Client: The target is a WbuC family cupin fold metalloprotein from Escherichia, with this sequence: MKDNLSFSKLISEAEINSRNRSHLNLHESFSDPIQKTLICCCSNTYIPPHYHKFAHQSELFIRLKGCFSLLIFSVDGVLTRRITIDEENPLYEIKPGVIHTVVALDRHNILLEIKRGPYVESEAKNFPDWVTLENSDNQLDLERLRTLKVGDKLS

The starting binder is: GDDELEKKILKQLKKIIKTWLKIQDIDEKDEDDEEEREKLYEKLRKLVKKFPKTVKNIFKLEKILSENKGFTKKQIGQVYKIIFEYNN

Backbone model:
């Protein structure tokens, strides 16, 4: 059965999670043509830069709580855009193939991710060679993302 | 959670998604209709700005009611409907 919506539960789960984040699907059935996922991040959550290969598949990011920096990279790892997603600017559309990540800026942050579904078997995240993958010790990687300036290379 | 509250959130989300899919349709067909795309994006922006306010009120009320043990998620949803309803 689908879990009932509880934003306070989503936050508390993120706080105790070893990766400091939690997820909750909002779609009513597995076959929903539109996948809708709440993602709760804490200030210490590390999400590696990544992209999706499917042509014409976009992601819509909607801020529900807190604040995020959205970071967009070139194929060779240069930060090309840093966009604040907050109460005043709560929406961003990410085109297919765009290398991106988010850095959560408040103690508790919730982002709604909307993607076309219902099913895309080859929708695995793709990571450029210069990306440090998620592991048990990514705090320096996160700090690098926090301080990187547009025009600088991540690696 | 509260079925009524979930339904309200999902209804607002459905409007957002419907508007976004129209924008995707223009992009996917590679049509040069910048005026229509701009109109849809402005509508989308307005819908999205309303959505976090509904969510914020939900968090505030859930905190208050959880501190006063004995409220179910259904009762919390009924309180939201009375106090923080955004229906027009």
């Amino acid at each position: 059965m689908k879990d009932n919506l509880s934003f306070s539960k989503l936050i508390s789960e993120a706080e105790i999670n070893s990766r400091n984040r939690s997820h909750l699907n909002l779609h009513e059935s597995f076959s929903d043509p539109i996948q809708k996922t709440l993602i709760c991040c804490c200030s210490n959550t590390y999400i590696p830069p990544h992209y999706h290969k499917f042509a014409h598949q976009s992601e819509l990011f909607i801020r529900l709580k807190g604040c995020f920096s959205l970071l967009i990279f070139s194929v060779d790892g240069v930060l090309t855009r840093r966009i604040t997603i907050d109460e005043e600017n709560p929406l961003y559309e990410i085109k297919p193939g765009v290398i991106h990540t988010v850095v959560a800026l408040d103690r508790h942050n919730i982002l709604l991710e909307i993607k076309r579904g219902p099913y895309v078997e080859s929708e695995a995240k793709n990571f450029p060679d210069w990306v440090t993958l998620e592991n048990s010790d990514n705090q320096l990687d996160l700090e690098r993302l926090r301080t990187l300036k547009v025009g600088d290379k991540l690696s | 959670g509260d079925d009524e509250l979930e339904k309200k959130i999902l209804k607002q989300l459905k409007k957002i998604i419907k508007t976004w899919l129209k924008i995707q349709d223009i992009d996917e067909k590679d049509e040069d209709d910048e005026e229509e795309r701009e109109k849809l994006y402005e509508k989308l922006r307005k819908l999205v700005k309303k959505f976090p306010k509904t969510v914020k009120n939900i968090f505030k009320l859930e905190k208050i009611l959880s501190e006063n043990k004995g409220f179910t998620k259904k009762q919390i949803g009924q309180v939201y409907k009375i106090i923080f309803e955004y229906n027009n």

Consultant: All structures and binding effects here are computed, not measured.

Client: Tell me whether the variant with I to L at binder position 17 gains or loses affinity for the target.

Consultant: It is predicted to lose affinity. The mutation keeps this first-helix residue hydrophobic and moves its branch point. Neither version has a reliable placement on the target, so contacts cannot explain the loss.

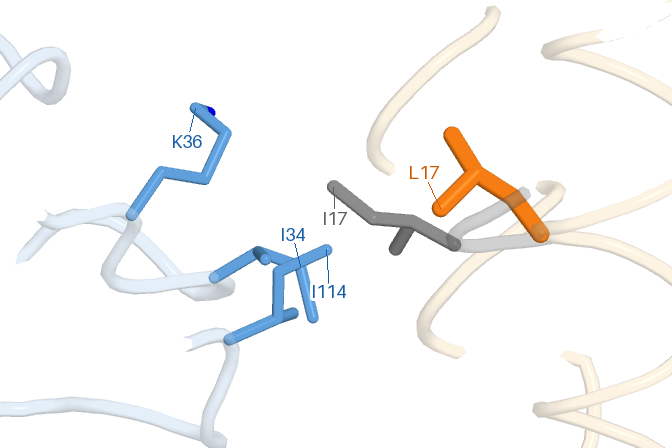
I to L at position 17 near target I34, K36 and I114, with the old side chain gray, the new one orange and target residues blue. Dashes in these pictures mark polar contacts in a single prediction; the text follows the consensus of the predictions, so the two can differ.

Client: Does I to F at the same position hurt binding?

Consultant: Yes, it is predicted to hurt. An aromatic ring adds bulk, and the docking remains uncertain. Since leucine also falls short, isoleucine's shape may matter more than hydrophobicity alone.

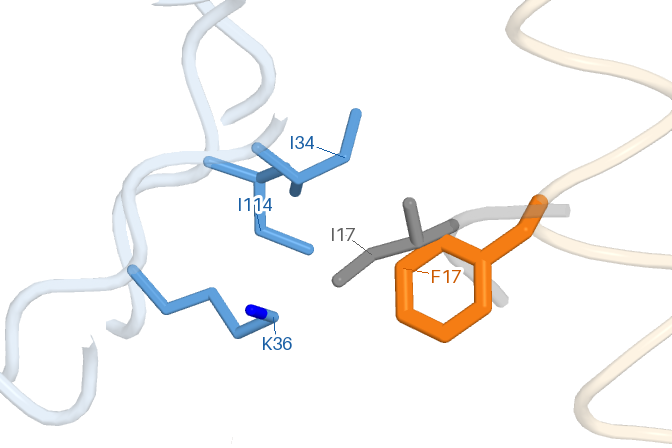
I to F at position 17, with target I34, K36 and I114.

Client: What verdict would you give D to M at position 27?

Consultant: Unfavourable; predicted binding goes down. The first helix trades a negative charge for a flexible nonpolar chain, but there is no trustworthy complex to show why that matters.

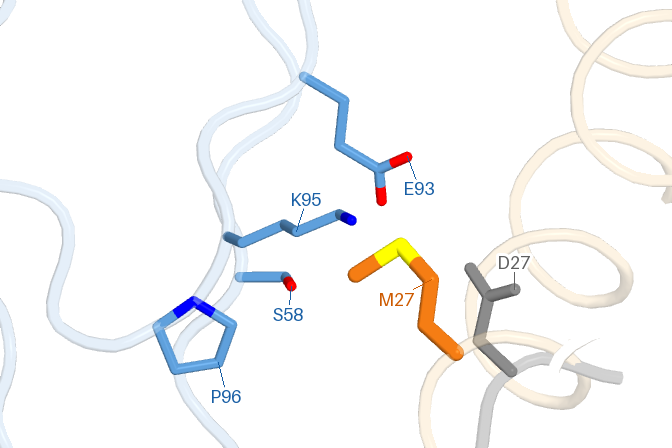
D to M at position 27, with target S58, E93, K95 and P96.

Client: Does D to E at position 3 improve binding, or is it a liability?

Consultant: Neither; it is predicted to be about neutral. This residue at the start of the first helix lengthens and keeps its charge. The binder's placement stays unresolved, and I keep the starting design.

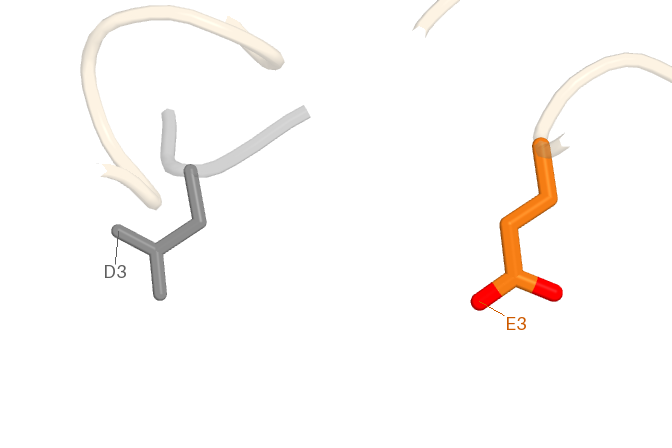
D to E at position 3, with the old binder laid onto the new pose and no target residue near enough to draw.

Client: Does P to K at position 52 gain or lose affinity?

Consultant: It loses predicted affinity. Lysine usually suits a helix better than proline, yet that brings no benefit here in the second helix. No dependable contacts are available to explain it.

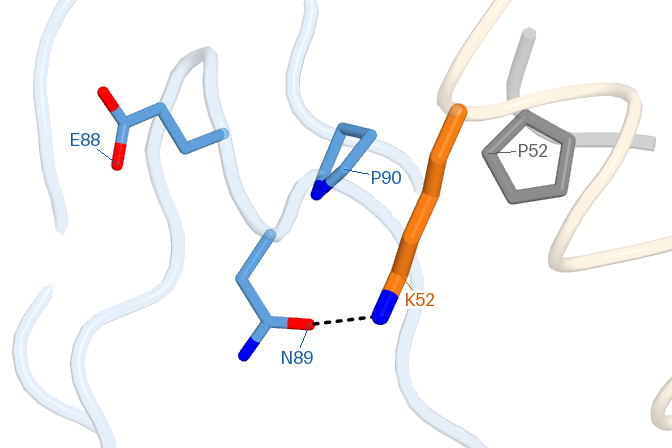
P to K at position 52, with the old binder laid onto the new pose and target E88, N89 and P90 drawn.

Client: Does V to I at position 48 hurt binding?

Consultant: Yes, modelled binding suffers. The second helix gains just a methyl group. With the docking still unsettled, crowding is only a guess.

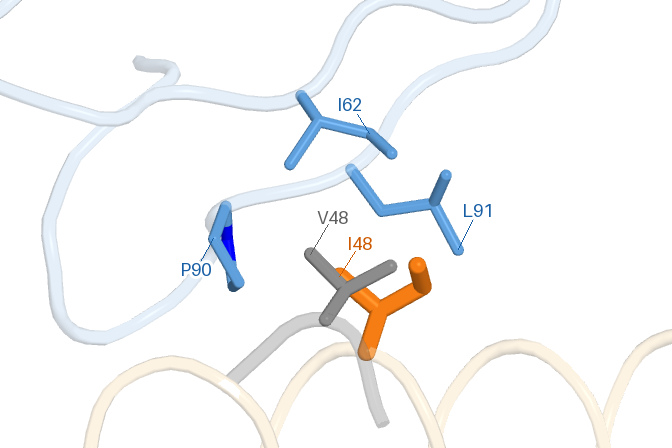
V to I at position 48, with target I62, P90 and L91.

Client: What is your verdict on E to L at position 62?

Consultant: Unfavourable; computed binding falls. Leucine removes a charged, hydrogen-bonding group from the second helix. Neither version docks convincingly, so the cause is unclear.

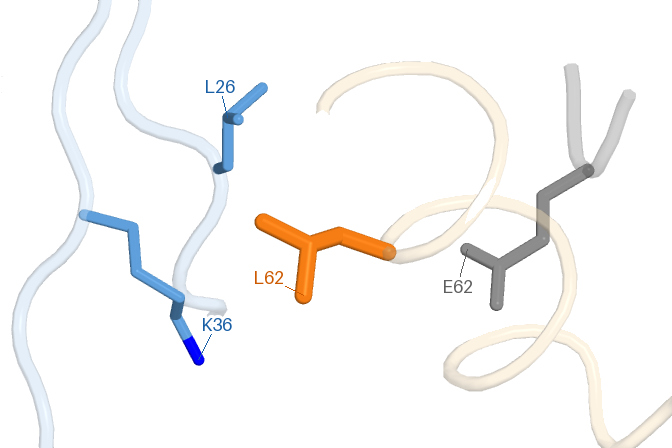
E to L at position 62, with the old binder laid onto the new pose and target L26 and K36 drawn.

Client: Is F to L at position 51 an improvement or a liability?

Consultant: It improves predicted binding by a large margin. With phenylalanine the binder has no reliable placement; with leucine it docks confidently, and this second-helix residue rests against target L64. The smaller aliphatic side chain probably lets the helix settle on a hydrophobic strand where the ring fits poorly. This variant becomes the running best.

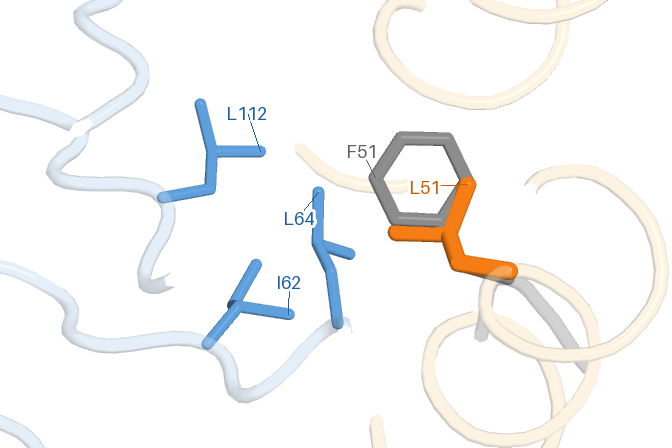
F to L at position 51, with target I62, L64 and L112.

Client: On that background, does Q to R at position 24 gain or lose affinity?

Consultant: It is predicted to lose a great deal. Binder Q24, in the first helix, hydrogen bonds to target E93, and with arginine the confident docking disappears. Although arginine could pair with glutamate, the site may need glutamine's shorter, neutral amide.

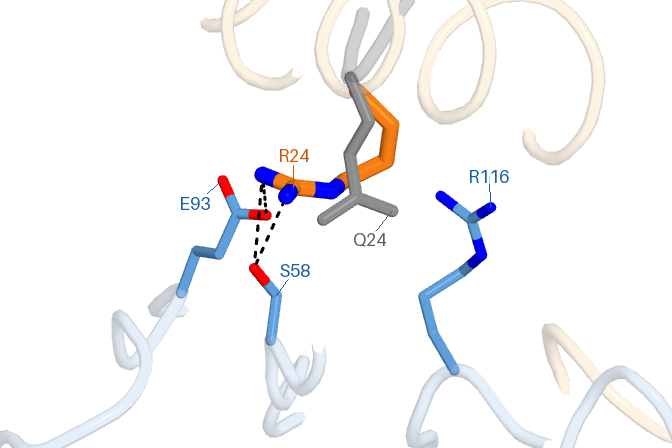
Q to R at position 24, with target S58, E93 and R116.

Client: Does I to R at position 16 hurt binding?

Consultant: Yes, severely, in the prediction. Binder I16 only grazes target I62 and I114 from the first helix, yet the arginine variant has no dependable placement. A long, charged side chain is probably hard to accommodate beside those hydrophobic residues.

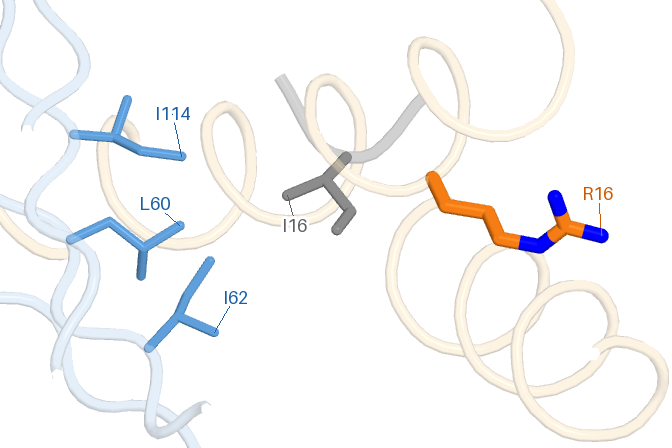
I to R at position 16, with the variant laid onto the earlier design's pose and target L60, I62 and I114 drawn.

Client: How would you judge E to D at position 6?

Consultant: Very unfavourable; predicted binding drops sharply. Binder E6, early in the first helix, lies against target L5, and with aspartate the docking becomes uncertain. The charge is the same, so shorter reach or aspartate's weaker helix preference may be responsible.

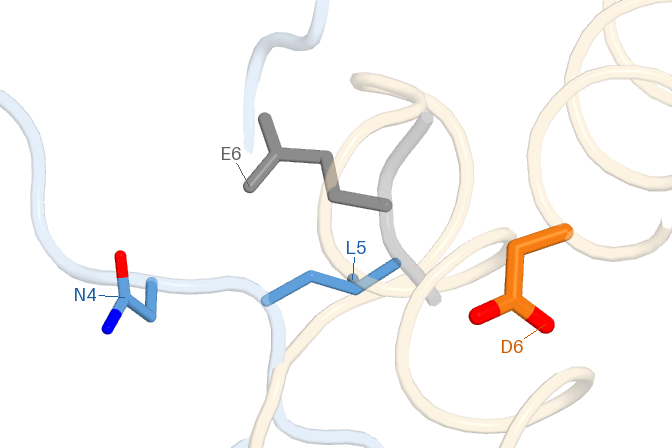
E to D at position 6, with the variant laid onto the earlier design's pose and target N4 and L5 drawn.

Client: Does F to M at position 59 improve binding, or is it a liability?

Consultant: It improves predicted binding. In the second helix, phenylalanine contacts target F7, I11, K65 and I110, while methionine keeps only F7 and K65. Elsewhere, binder W20 now meets target E93, binder P52 meets target L64, and binder E62 hydrogen bonds to target S6. The flexible side chain may give up local packing to let the whole binder sit better. The running best now carries both L51 and M59.

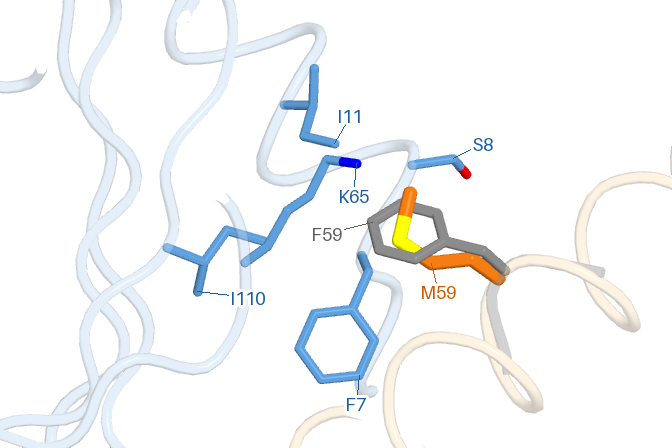
F to M at position 59, with target F7, S8, I11, K65 and I110.

Client: Tell me whether S to D at position 66 gains or loses affinity.

Consultant: Neither; predicted affinity is about unchanged. Neither residue at this second-helix position makes lasting contact with the target. Binder W20 loses its packing on target S58, and binder E62 on target F7, at no clear cost. The running best keeps serine.

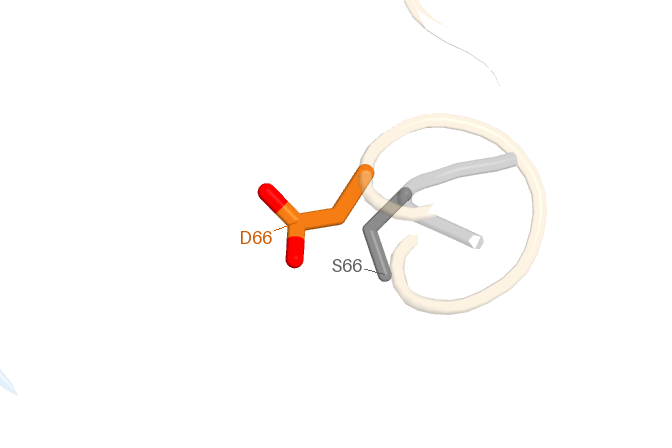
S to D at position 66, with no target residue near enough to draw.

Client: Does K to R at position 49 hurt binding?

Consultant: No, modelled binding is essentially unchanged. Both side chains reach from the second helix to target P90, and arginine adds a hydrogen bond to the backbone of target E88. Such a bond on a loop may do little more than replace one to water. Lysine stays.

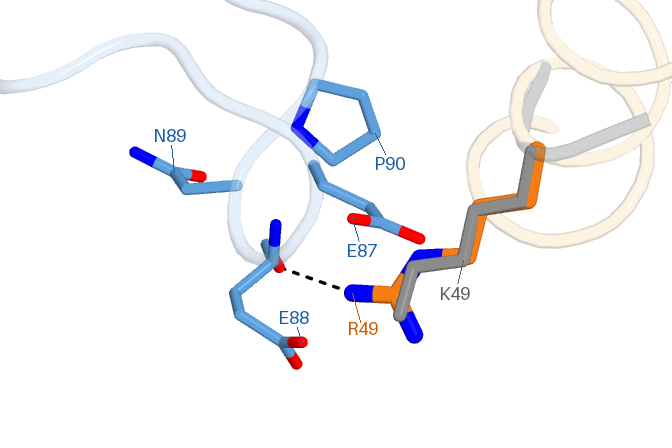
K to R at position 49, with target E87, E88, N89 and P90.

Client: What verdict would you give I to W at position 16?

Consultant: Strongly unfavourable; predicted binding goes far down. Isoleucine lightly brushes target L60, I62 and I114, whereas tryptophan presses on I62 and L112, and the binder shifts. Binder K49 picks up target E88, but binder E6 leaves target L5, binder W20 leaves target S58, and binder R45 loses its hydrogen bond to the E88 backbone. Together with the arginine result, this suggests little room for a larger residue.

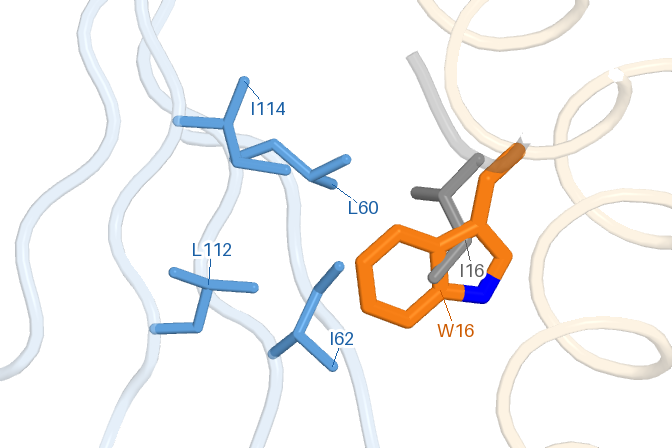
I to W at position 16, with target L60, I62, L112 and I114.

Client: Is Y to Q at position 41 a help or a liability?

Consultant: Neither; the prediction is about level. Tyrosine in the second helix leans on target L91, while glutamine makes no persistent contact. Binder W20 also loses its packing on target E93. The ring seems dispensable, though the running best retains it.

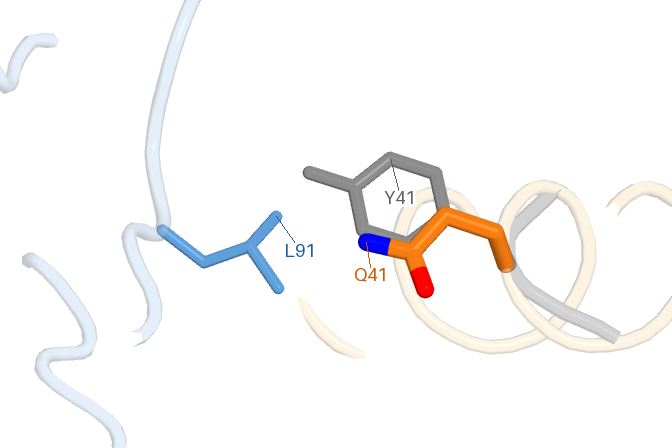
Y to Q at position 41, with target L91.

Client: Does I to M at position 58 gain or lose affinity?

Consultant: Neither; computed affinity stays about the same. Isoleucine in the second helix contacts target F7, and methionine reaches L5 too. Binder I9 gains packing on target F7, and binder R37 a salt bridge with target E93. However, binder W20 loses its packing on E93, binder Q24 its hydrogen bond to E93, and binder E62 its hydrogen bond to target S6. These changes plausibly cancel, and isoleucine stays.

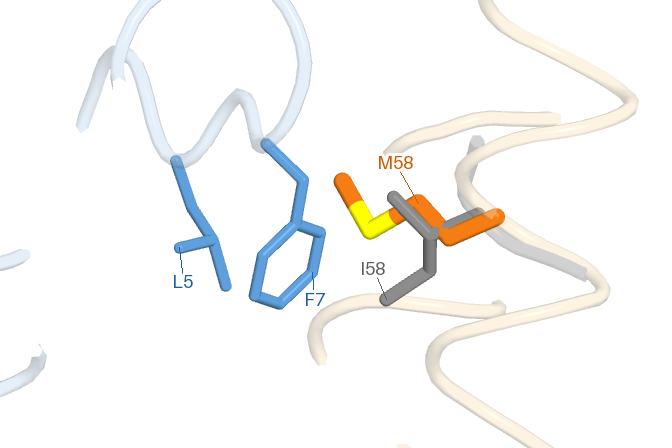
I to M at position 58, with target L5 and F7.

Client: Which design is best overall?

Consultant: The one combining F to L at position 51 with F to M at position 59. It is predicted to bind far better than the start, with a confidently modelled interface. Its sequence is: GDDELEKKILKQLKKIIKTWLKIQDIDEKDEDDEEEREKLYEKLRKLVKKLPKTVKNIMKLEKILSENKGFTKKQIGQVYKIIFEYNN

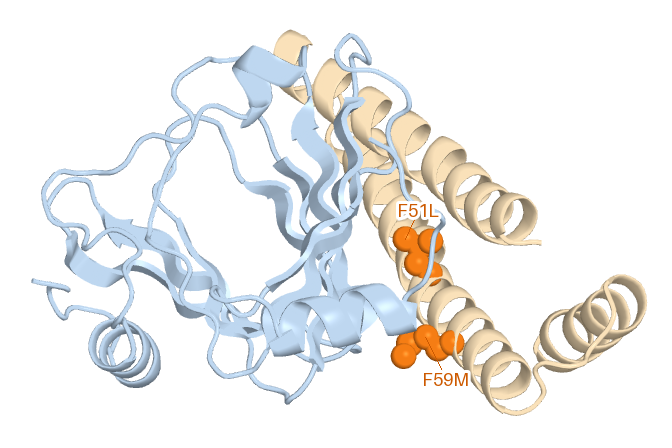
The final complex, with the target pale blue, the binder pale orange and the side chains that differ from the start as orange spheres.

Client: What does this target want from a binder?

Consultant: The predictions favor two helices covering its hydrophobic strand residues and F7, with modestly sized nonpolar side chains. In the second helix, binder L51, P52 and V55 cover target L64, V48 meets target I62, P90 and L91, and V55, I58 and M59 gather around target F7. In the first, binder L13 meets target L112, I17 and L21 meet target I34, and the large W20 spans target L60 and I114.

Polar groups complete the modelled interface. Binder Q24 hydrogen bonds to target S58, E93 and R116, and binder E62 to target S6 and S8. Binder E6, D27 and E28 form salt bridges with target K2, K95 and R116, respectively.

The predictions argue against phenylalanine at binder position 51 or 59, arginine or tryptophan at 16, arginine at 24 and aspartate at 6. They also favor the original residues at 17, 27, 48, 52 and 62, although those comparisons involve uncertain docking. Positions 3, 41, 49, 58 and 66 tolerate the mutations tried. Overall, the predictions favor side chains that let both helices sit well over those that merely add local contacts.